# Substitutions in a minibinder against a bacterial PTS EIIA type-2 domain

The starting design is a helical, 90-residue minibinder set against a bacterial PTS EIIA type-2 domain-containing protein.

Target sequence: MELADFLTKEQVVTDLKASDRWEAIEELIGLLVDSGQIKPDHREAIVSIVKKRETSMSTGIGFGIGIPHASSDLIDNVTGAFGRSKDGVNFDALDNQPVNLVMLFLVPQGQFQKHLHTLAKIAKMLHKKEFRKSLEEAEDAAEMYQIIRSSQES

Starting design: MRERIQEMRDLFLEFLRKNVKDKELVKEQEEIFDENIADLKNDEEMKSFITVLKVGSADVAEEMKTMDDPELRERLVKIVEKADYFLRHN

Predicted starting complex, target first:
Amino acid sequence: MELADFLTKEQVVTDLKASDRWEAIEELIGLLVDSGQIKPDHREAIVSIVKKRETSMSTGIGFGIGIPHASSDLIDNVTGAFGRSKDGVNFDALDNQPVNLVMLFLVPQGQFQKHLHTLAKIAKMLHKKEFRKSLEEAEDAAEMYQIIRSSQES
Amino acid sequence: MRERIQEMRDLFLEFLRKNVKDKELVKEQEEIFDENIADLKNDEEMKSFITVLKVGSADVAEEMKTMDDPELRERLVKIVEKADYFLRHN
Repeated sequence: MELADFLTKEQVVTDLKASDRWEAIEELIGLLVDSGQIKPDHREAIVSIVKKRETSMSTGIGFGIGIPHASSDLIDNVTGAFGRSKDGVNFDALDNQPVNLVMLFLVPQGQFQKHLHTLAKIAKMLHKKEFRKSLEEAEDAAEMYQIIRSSQES
Repeated sequence: MRERIQEMRDLFLEFLRKNVKDKELVKEQEEIFDENIADLKNDEEMKSFITVLKVGSADVAEEMKTMDDPELRERLVKIVEKADYFLRHN
């Protein structure tokens, strides 16, 4: 499962307003509601599940990367939202640095192989310094989406 | 540090080979791990990858609480503990 398989340009934001990981989770799930990926009636439950998962163990893996995520029976297919913050998000990250790139993803309940595969793919892609630099320098959501999409061709 | 990553990779893949029926999925996971590991160039990247292994193992262990397989879950918890110990002491 590649990131571009479940993202559209409407699921990308270049200027996260969030100051911490909890606000970032709310903002990105709001984007998924606004883009039609999540039903409005499910918003609160999905926010709660992602926050609960983040509380147990921070997904700030270093290099300014956060990967908040969860499994839910309210999700039929893998979906996600990507956000960039120029000011940085307090994520309680491993390296104690702010997070500038947040990849939120949601997986159907009971599909741990897809969960692990998606997490590993995101990590592989975001560990590439040139890829992170391109995302940080992107002008708009359409460009960020194209950067993400083109990374699958390697 | 690379030796520790290989140990955790081996533990995690051993878990998958014993407990996942679809062997093509296990092979795909192995390939992704090996690609990730080959691309790691410094200690910070290695620590970040160890954190990803910790996060993924903890996620599956939590899901396993509802699958009534405590031995399977315990192996994942062990991976989390090894990763956590390594990150605190390096």

Binder helix 3 runs across the target loop bearing Met57, Ile61 and Phe63, and its Asp59 pairs with target Arg53. Binder helices 1 and 2 meet the helical stretch of the target from Phe112 to Lys124. All structures and binding outcomes here are predictions, with no experimental measurement behind them. Each variant is compared with its parent, the best design up to that point.

## 1. Glu44Asp

Binder Glu44, in helix 3, rests against target Phe63. Shortening it to aspartate leaves predicted binding about the same, and the parent stays. Aspartate keeps both the charge and the contact, which may explain the tolerance.

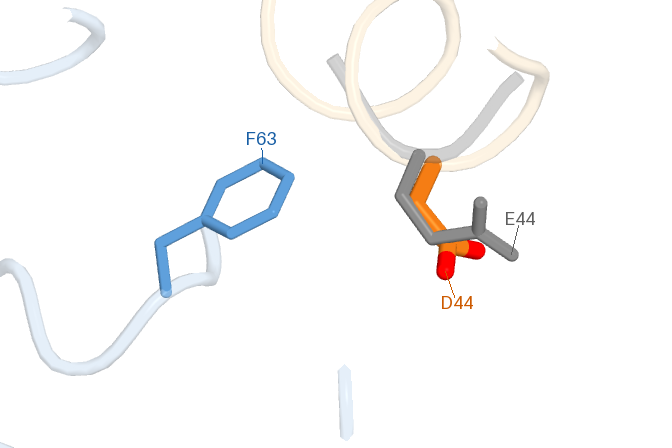
Glu44Asp beside target Phe63, with the old side chain in gray, the new one in orange and target residues in blue. These views use one predicted model apiece and draw its polar contacts as dashes; the text follows the consensus of the predictions, so the two can differ.

## 2. Glu45Trp and Val55Phe

In binder helix 3, Glu45 touches target Phe63 and Val55 touches target Met57. The double substitution is predicted to bind worse and is dropped. Trp45 adds target His127, while Phe55 reaches target residues including Arg53, Ile61 and His69. Binder Ser48, Thr51 and Ala58 all lose contacts, suggesting that the added bulk unseats the helix.

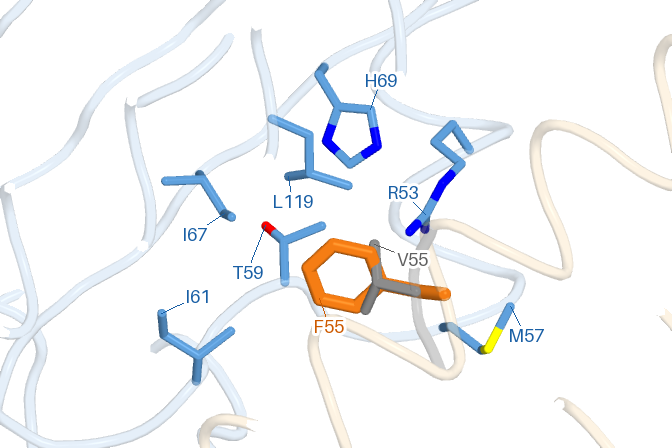
Val55Phe among target Arg53, Met57, Ile61 and His69.

## 3. Thr51Ala

Thr51, in binder helix 3, lies against target Ile61. The calculation favors alanine here, and this variant becomes the parent. Ala51 touches the same residue, so the contacts do not explain the gain, although a small, helix-favoring side chain may suit this nonpolar spot.

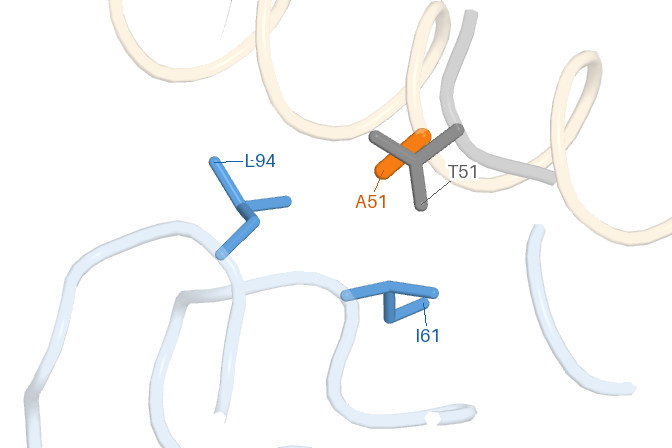
Thr51Ala with target Ile61 and Leu94.

## 4. Gln29Val and Glu63Ala

Binder Gln29, in helix 2, only grazes target Leu116, His117 and Ala120, while Glu63 in helix 3 meets target Phe112. This variant is predicted to bind better, and both substitutions are carried forward.

Val29 settles against target Gln113 and His117, and Ala63 retains Phe112. Binder Leu16 gains target Phe112, Gln113 and Leu116, although some helix 3 contacts lapse. Closer nonpolar packing on the target helix is a plausible cause, but neither substitution can be credited alone.

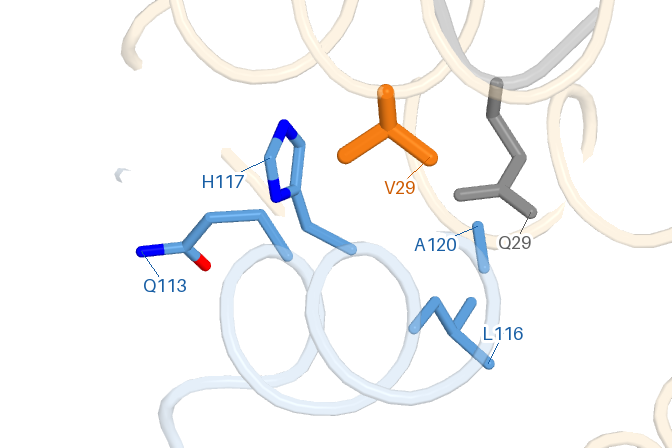
Gln29Val facing target Gln113, Leu116, His117 and Ala120.

## 5. Ala58Met and Met67Leu

Binder Ala58, in helix 3, contacts target Met57, and the binder loop residue Met67 contacts target Phe112. The pair is disfavored by the calculation and is not kept. Both new residues retain those partners, and binder Val55 adds target Thr59, so the contacts offer no clear reason.

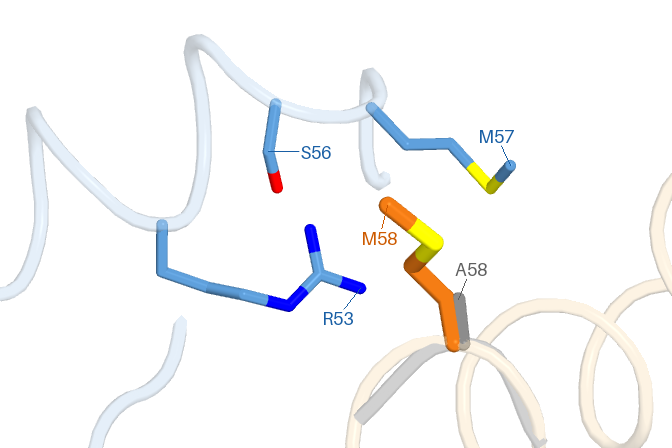
Ala58Met near target Arg53, Ser56 and Met57.

## 6. Glu45Lys

In the current parent, binder Glu45 touches target His127 and forms a salt bridge with Lys128. With the charge reversed, the design is predicted to bind far worse, and the parent stands. Lys45 lies against target Phe63, the binder shifts, and its Leu16 loses contact with the target helix. Repulsion from target Lys128 may drive the move.

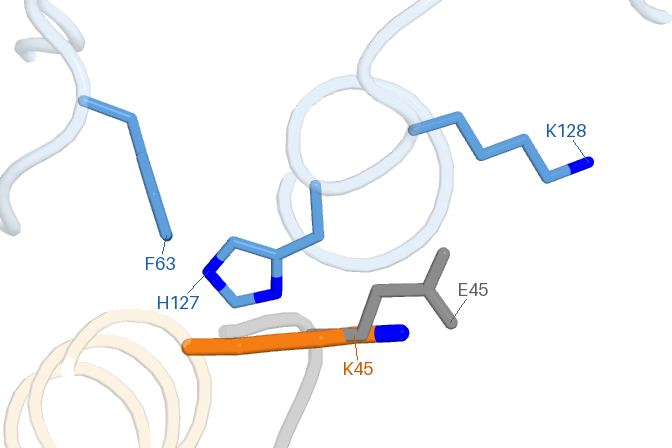
Glu45Lys with target Phe63, His127 and Lys128.

## 7. Phe12Leu

Phe12, in binder helix 1, leans on target Leu116. The leucine variant is predicted to bind far better and becomes the parent.

Leu12 itself scarcely reaches Leu116. Around target Lys124, however, binder Ile32 and Glu35 gain packing, and Asp39 takes over the salt bridge from Glu35. Binder Phe49 and Asp59 lose some packing. The benefit seems indirect, perhaps because a smaller side chain lets the binder helices settle differently.

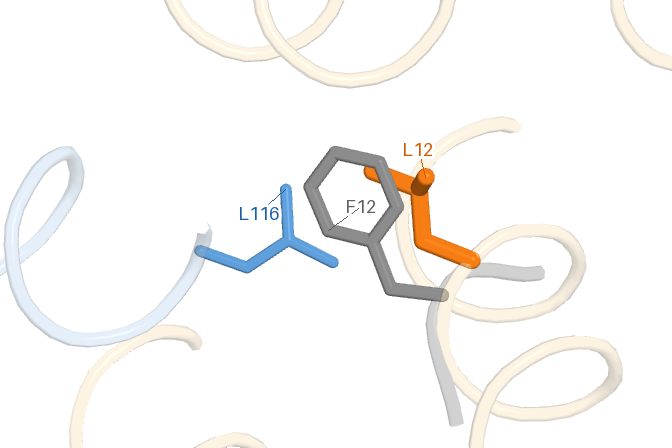
Phe12Leu next to target Leu116.

## 8. Asp39Glu

Binder Asp39, in helix 2, now pairs with target Lys124. Lengthening it to glutamate makes little difference to the prediction, so aspartate remains. Glu39 keeps the salt bridge and adds packing against the lysine, suggesting that either acid can serve.

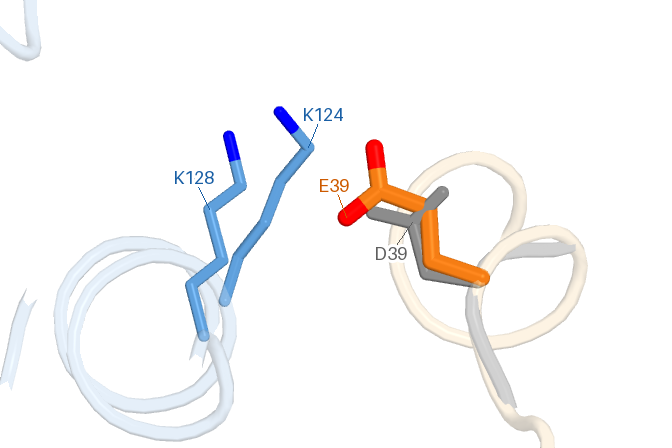
Asp39Glu with target Lys124 and Lys128.

## 9. Glu45Thr

Binder Glu45 sits against target Phe63 in this parent. Threonine is neither favored nor disfavored by the calculation and is not adopted. Thr45 touches target His127 instead. A negative charge appears dispensable here, so the lysine result more likely reflects the added positive charge.

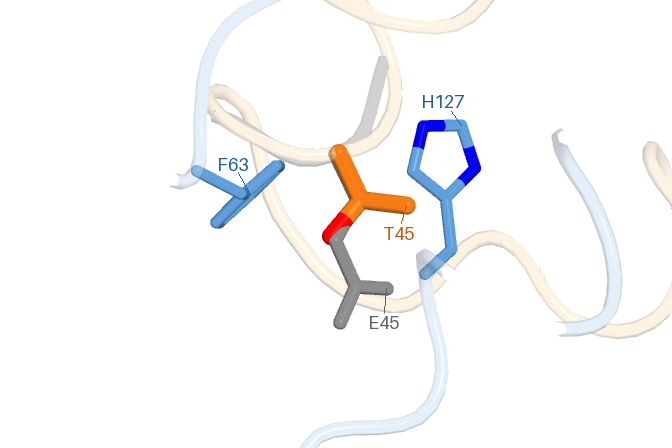
Glu45Thr with target Phe63 and His127.

## 10. Val55Tyr and Val60Phe

These valines of binder helix 3 touch target Met57 and Leu116, respectively. Making both aromatic gives a variant predicted to bind worse, which is set aside. Tyr55 spreads along the target loop and hydrogen-bonds to the Ser58 backbone, while Phe60 adds target Phe112 and His115. Binder Ala51 loses target Ile61, possibly through crowding.

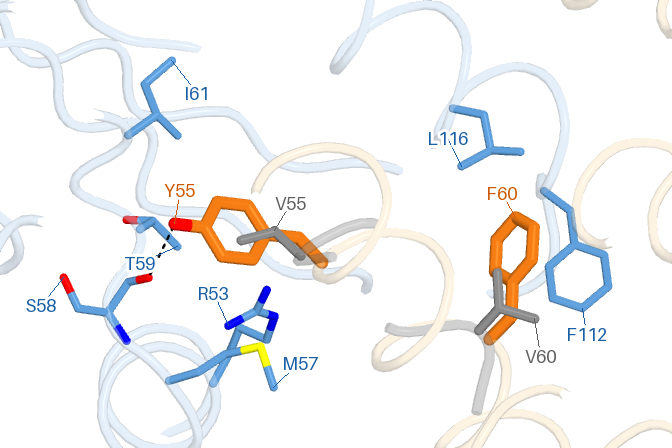
Val55Tyr and Val60Phe with target Met57, Ser58, Ile61, Phe112 and Leu116.

## 11. Val55Trp

Binder Val55, the neighbor of target Met57, is now changed alone. The calculation disfavors tryptophan, and valine stays. Trp55 makes broad contact and hydrogen-bonds to the target Ser58 backbone, but binder Ala51 and Val52 both lose target Ile61. A ring here probably props helix 3 away from the loop, consistent with the phenylalanine and tyrosine variants.

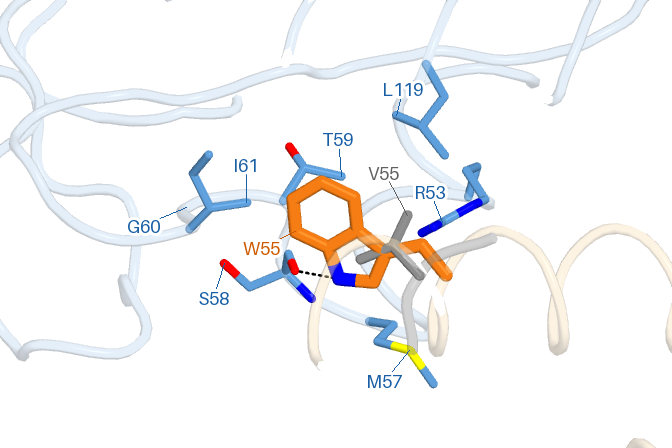
Val55Trp among target Met57, Ser58, Thr59, Ile61 and Leu119.

## 12. Phe15Leu and Leu16Ala

In binder helix 1, Phe15 and Leu16 both contact target Phe112, and Leu16 also meets target Gln113 and Leu116. The variant is predicted to bind far worse and is discarded. Both smaller residues only brush Phe112. Binder Asn19, Val20 and Val60 pick up contact with that ring, but apparently cannot replace the lost hydrophobic cover.

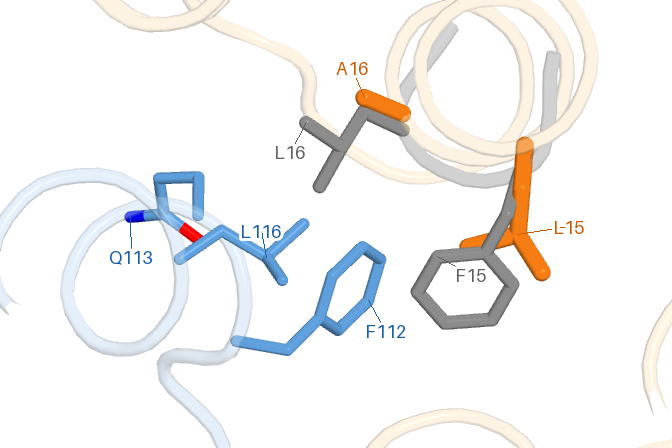
Phe15Leu and Leu16Ala opposite target Phe112, Gln113 and Leu116.

## 13. Ile32Trp

Ile32, in binder helix 2, nestles among target His117, Ala120, Lys121 and Lys124. Tryptophan is strongly disfavored by the calculation, leaving the parent in place. It touches the same residues, but binder Asn36 loses its hydrogen bonds to the backbone of target Ala120 and Lys124. The large ring may wedge the two helices apart.

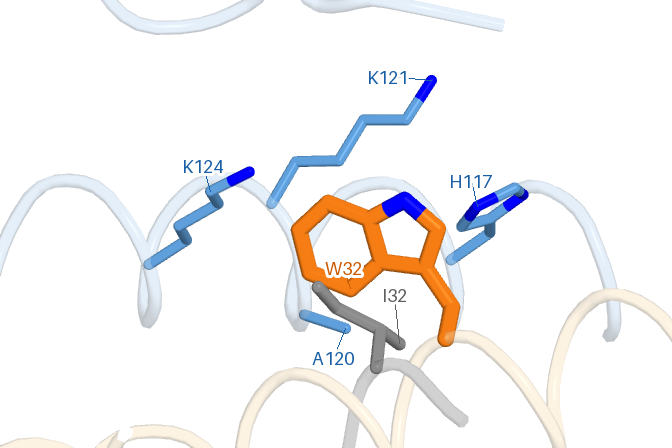
Ile32Trp against target His117, Ala120, Lys121 and Lys124.

## 14. Leu25Gln

Binder Leu25, in helix 2, touches target Gln113. Predicted binding is essentially unchanged with glutamine, so leucine is retained. Gln25 keeps the contact and adds a hydrogen bond to Gln113, whose value may be offset by the cost of shedding water.

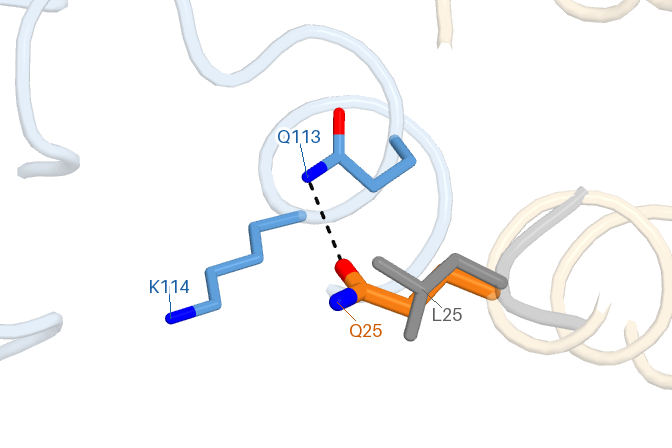
Leu25Gln near target Gln113 and Lys114.

## 15. Leu16His and Asp39Pro

Binder Leu16 covers target Phe112, Gln113 and Leu116, and binder Asp39 bridges to target Lys124. With both replaced, the design is predicted to bind worse and is not kept. His16 loses Phe112, and Pro39 has no stable contact with the target. Added polarity at a hydrophobic patch, the missing Asp39 bridge or proline's strain on helix 2 could each contribute.

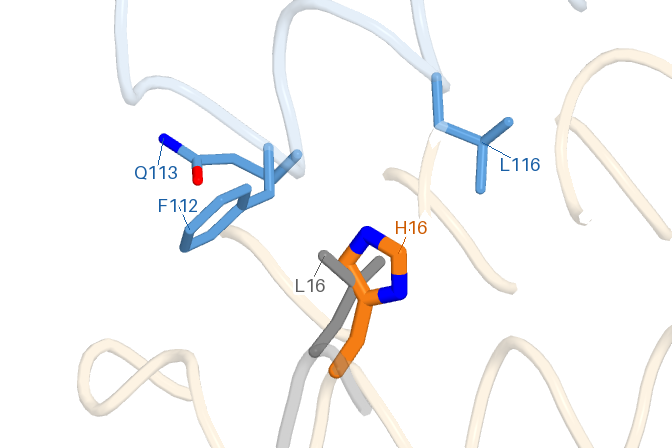
Leu16His with target Phe112, Gln113 and Leu116.

## 16. Leu16Val and Glu45Asp

This variant shortens binder Leu16, on the target's Phe112 patch, and binder Glu45, beside target Phe63. The calculation places it about level with the parent, which stays. Val16 only skims target Leu116, and Asp45 moves to target His127. Leucine's full reach thus seems unnecessary, at least with binder Phe15 present.

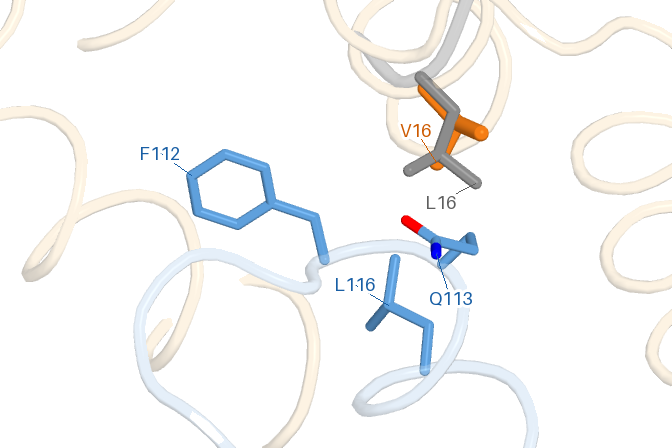
Leu16Val with target Phe112, Gln113 and Leu116.

## 17. Ser48Leu and Asp59Tyr

In binder helix 3, Ser48 hydrogen-bonds to target His127 and the Ile61 backbone. Binder Asp59 forms a salt bridge with target Arg53 and hydrogen bonds with His69 and His115. The double substitution is predicted to bind about as well as the parent and is not adopted.

Leu48 contacts target Ile61, Phe63, Ile65 and His127, while Tyr59 meets target Phe112 and His115. The new packing may compensate for the lost polar bonds.

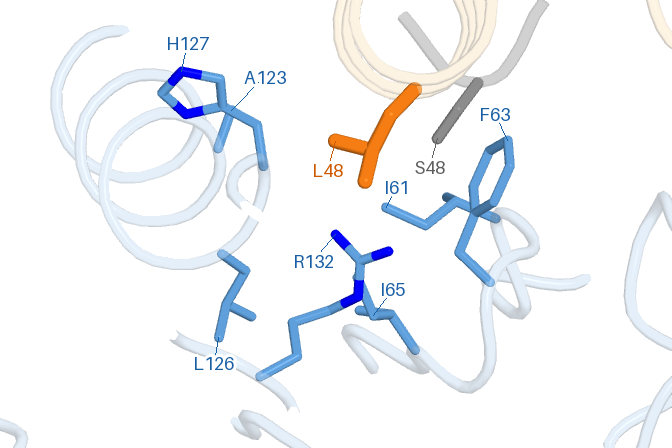
Ser48Leu among target Ile61, Phe63, Ile65 and His127.

## The final design and what the target favors

The best design is variant 7, which carries Phe12Leu, Gln29Val, Thr51Ala and Glu63Ala. It is predicted to bind far better than the starting design, and its interface is modelled with confidence.

Final design: MRERIQEMRDLLLEFLRKNVKDKELVKEVEEIFDENIADLKNDEEMKSFIAVLKVGSADVAEAMKTMDDPELRERLVKIVEKADYFLRHN

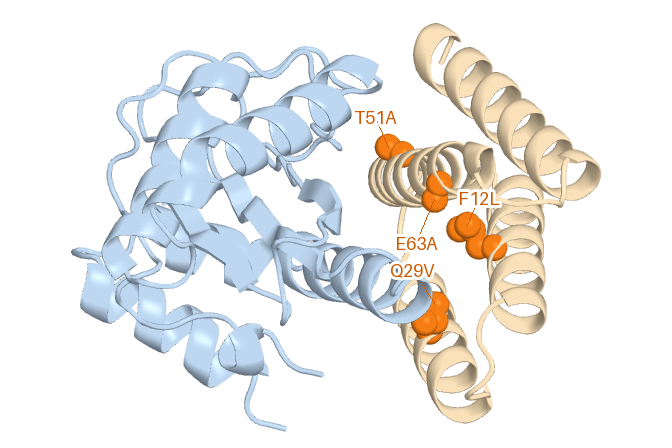
The final complex, with the target in pale blue, the binder in pale orange and side chains that differ from the start as orange spheres.

Along the target helix, the predictions favor hydrophobic cover for Phe112 and Leu116 from binder positions 15 and 16. Valine appears acceptable at 16, but shrinking both residues is costly. Leucine is preferred to phenylalanine at binder position 12, and Val29 and Ala63 are favored as a pair. Binder Ile32 leaves room for Asn36 to reach the target backbone, and either acid at position 39 can pair with target Lys124.

Along the target loop, the predictions favor compact nonpolar side chains: binder Ala51 against target Ile61, and binder Val55 against target Met57. Binder positions 48 and 59 accept either the polar pair or the bulkier pair tested. The main things the calculation disfavors are aromatic rings at binder position 55, tryptophan at 32 and lysine at 45. Extra contacts from a large side chain are not expected to help when they cost its neighbors their fit.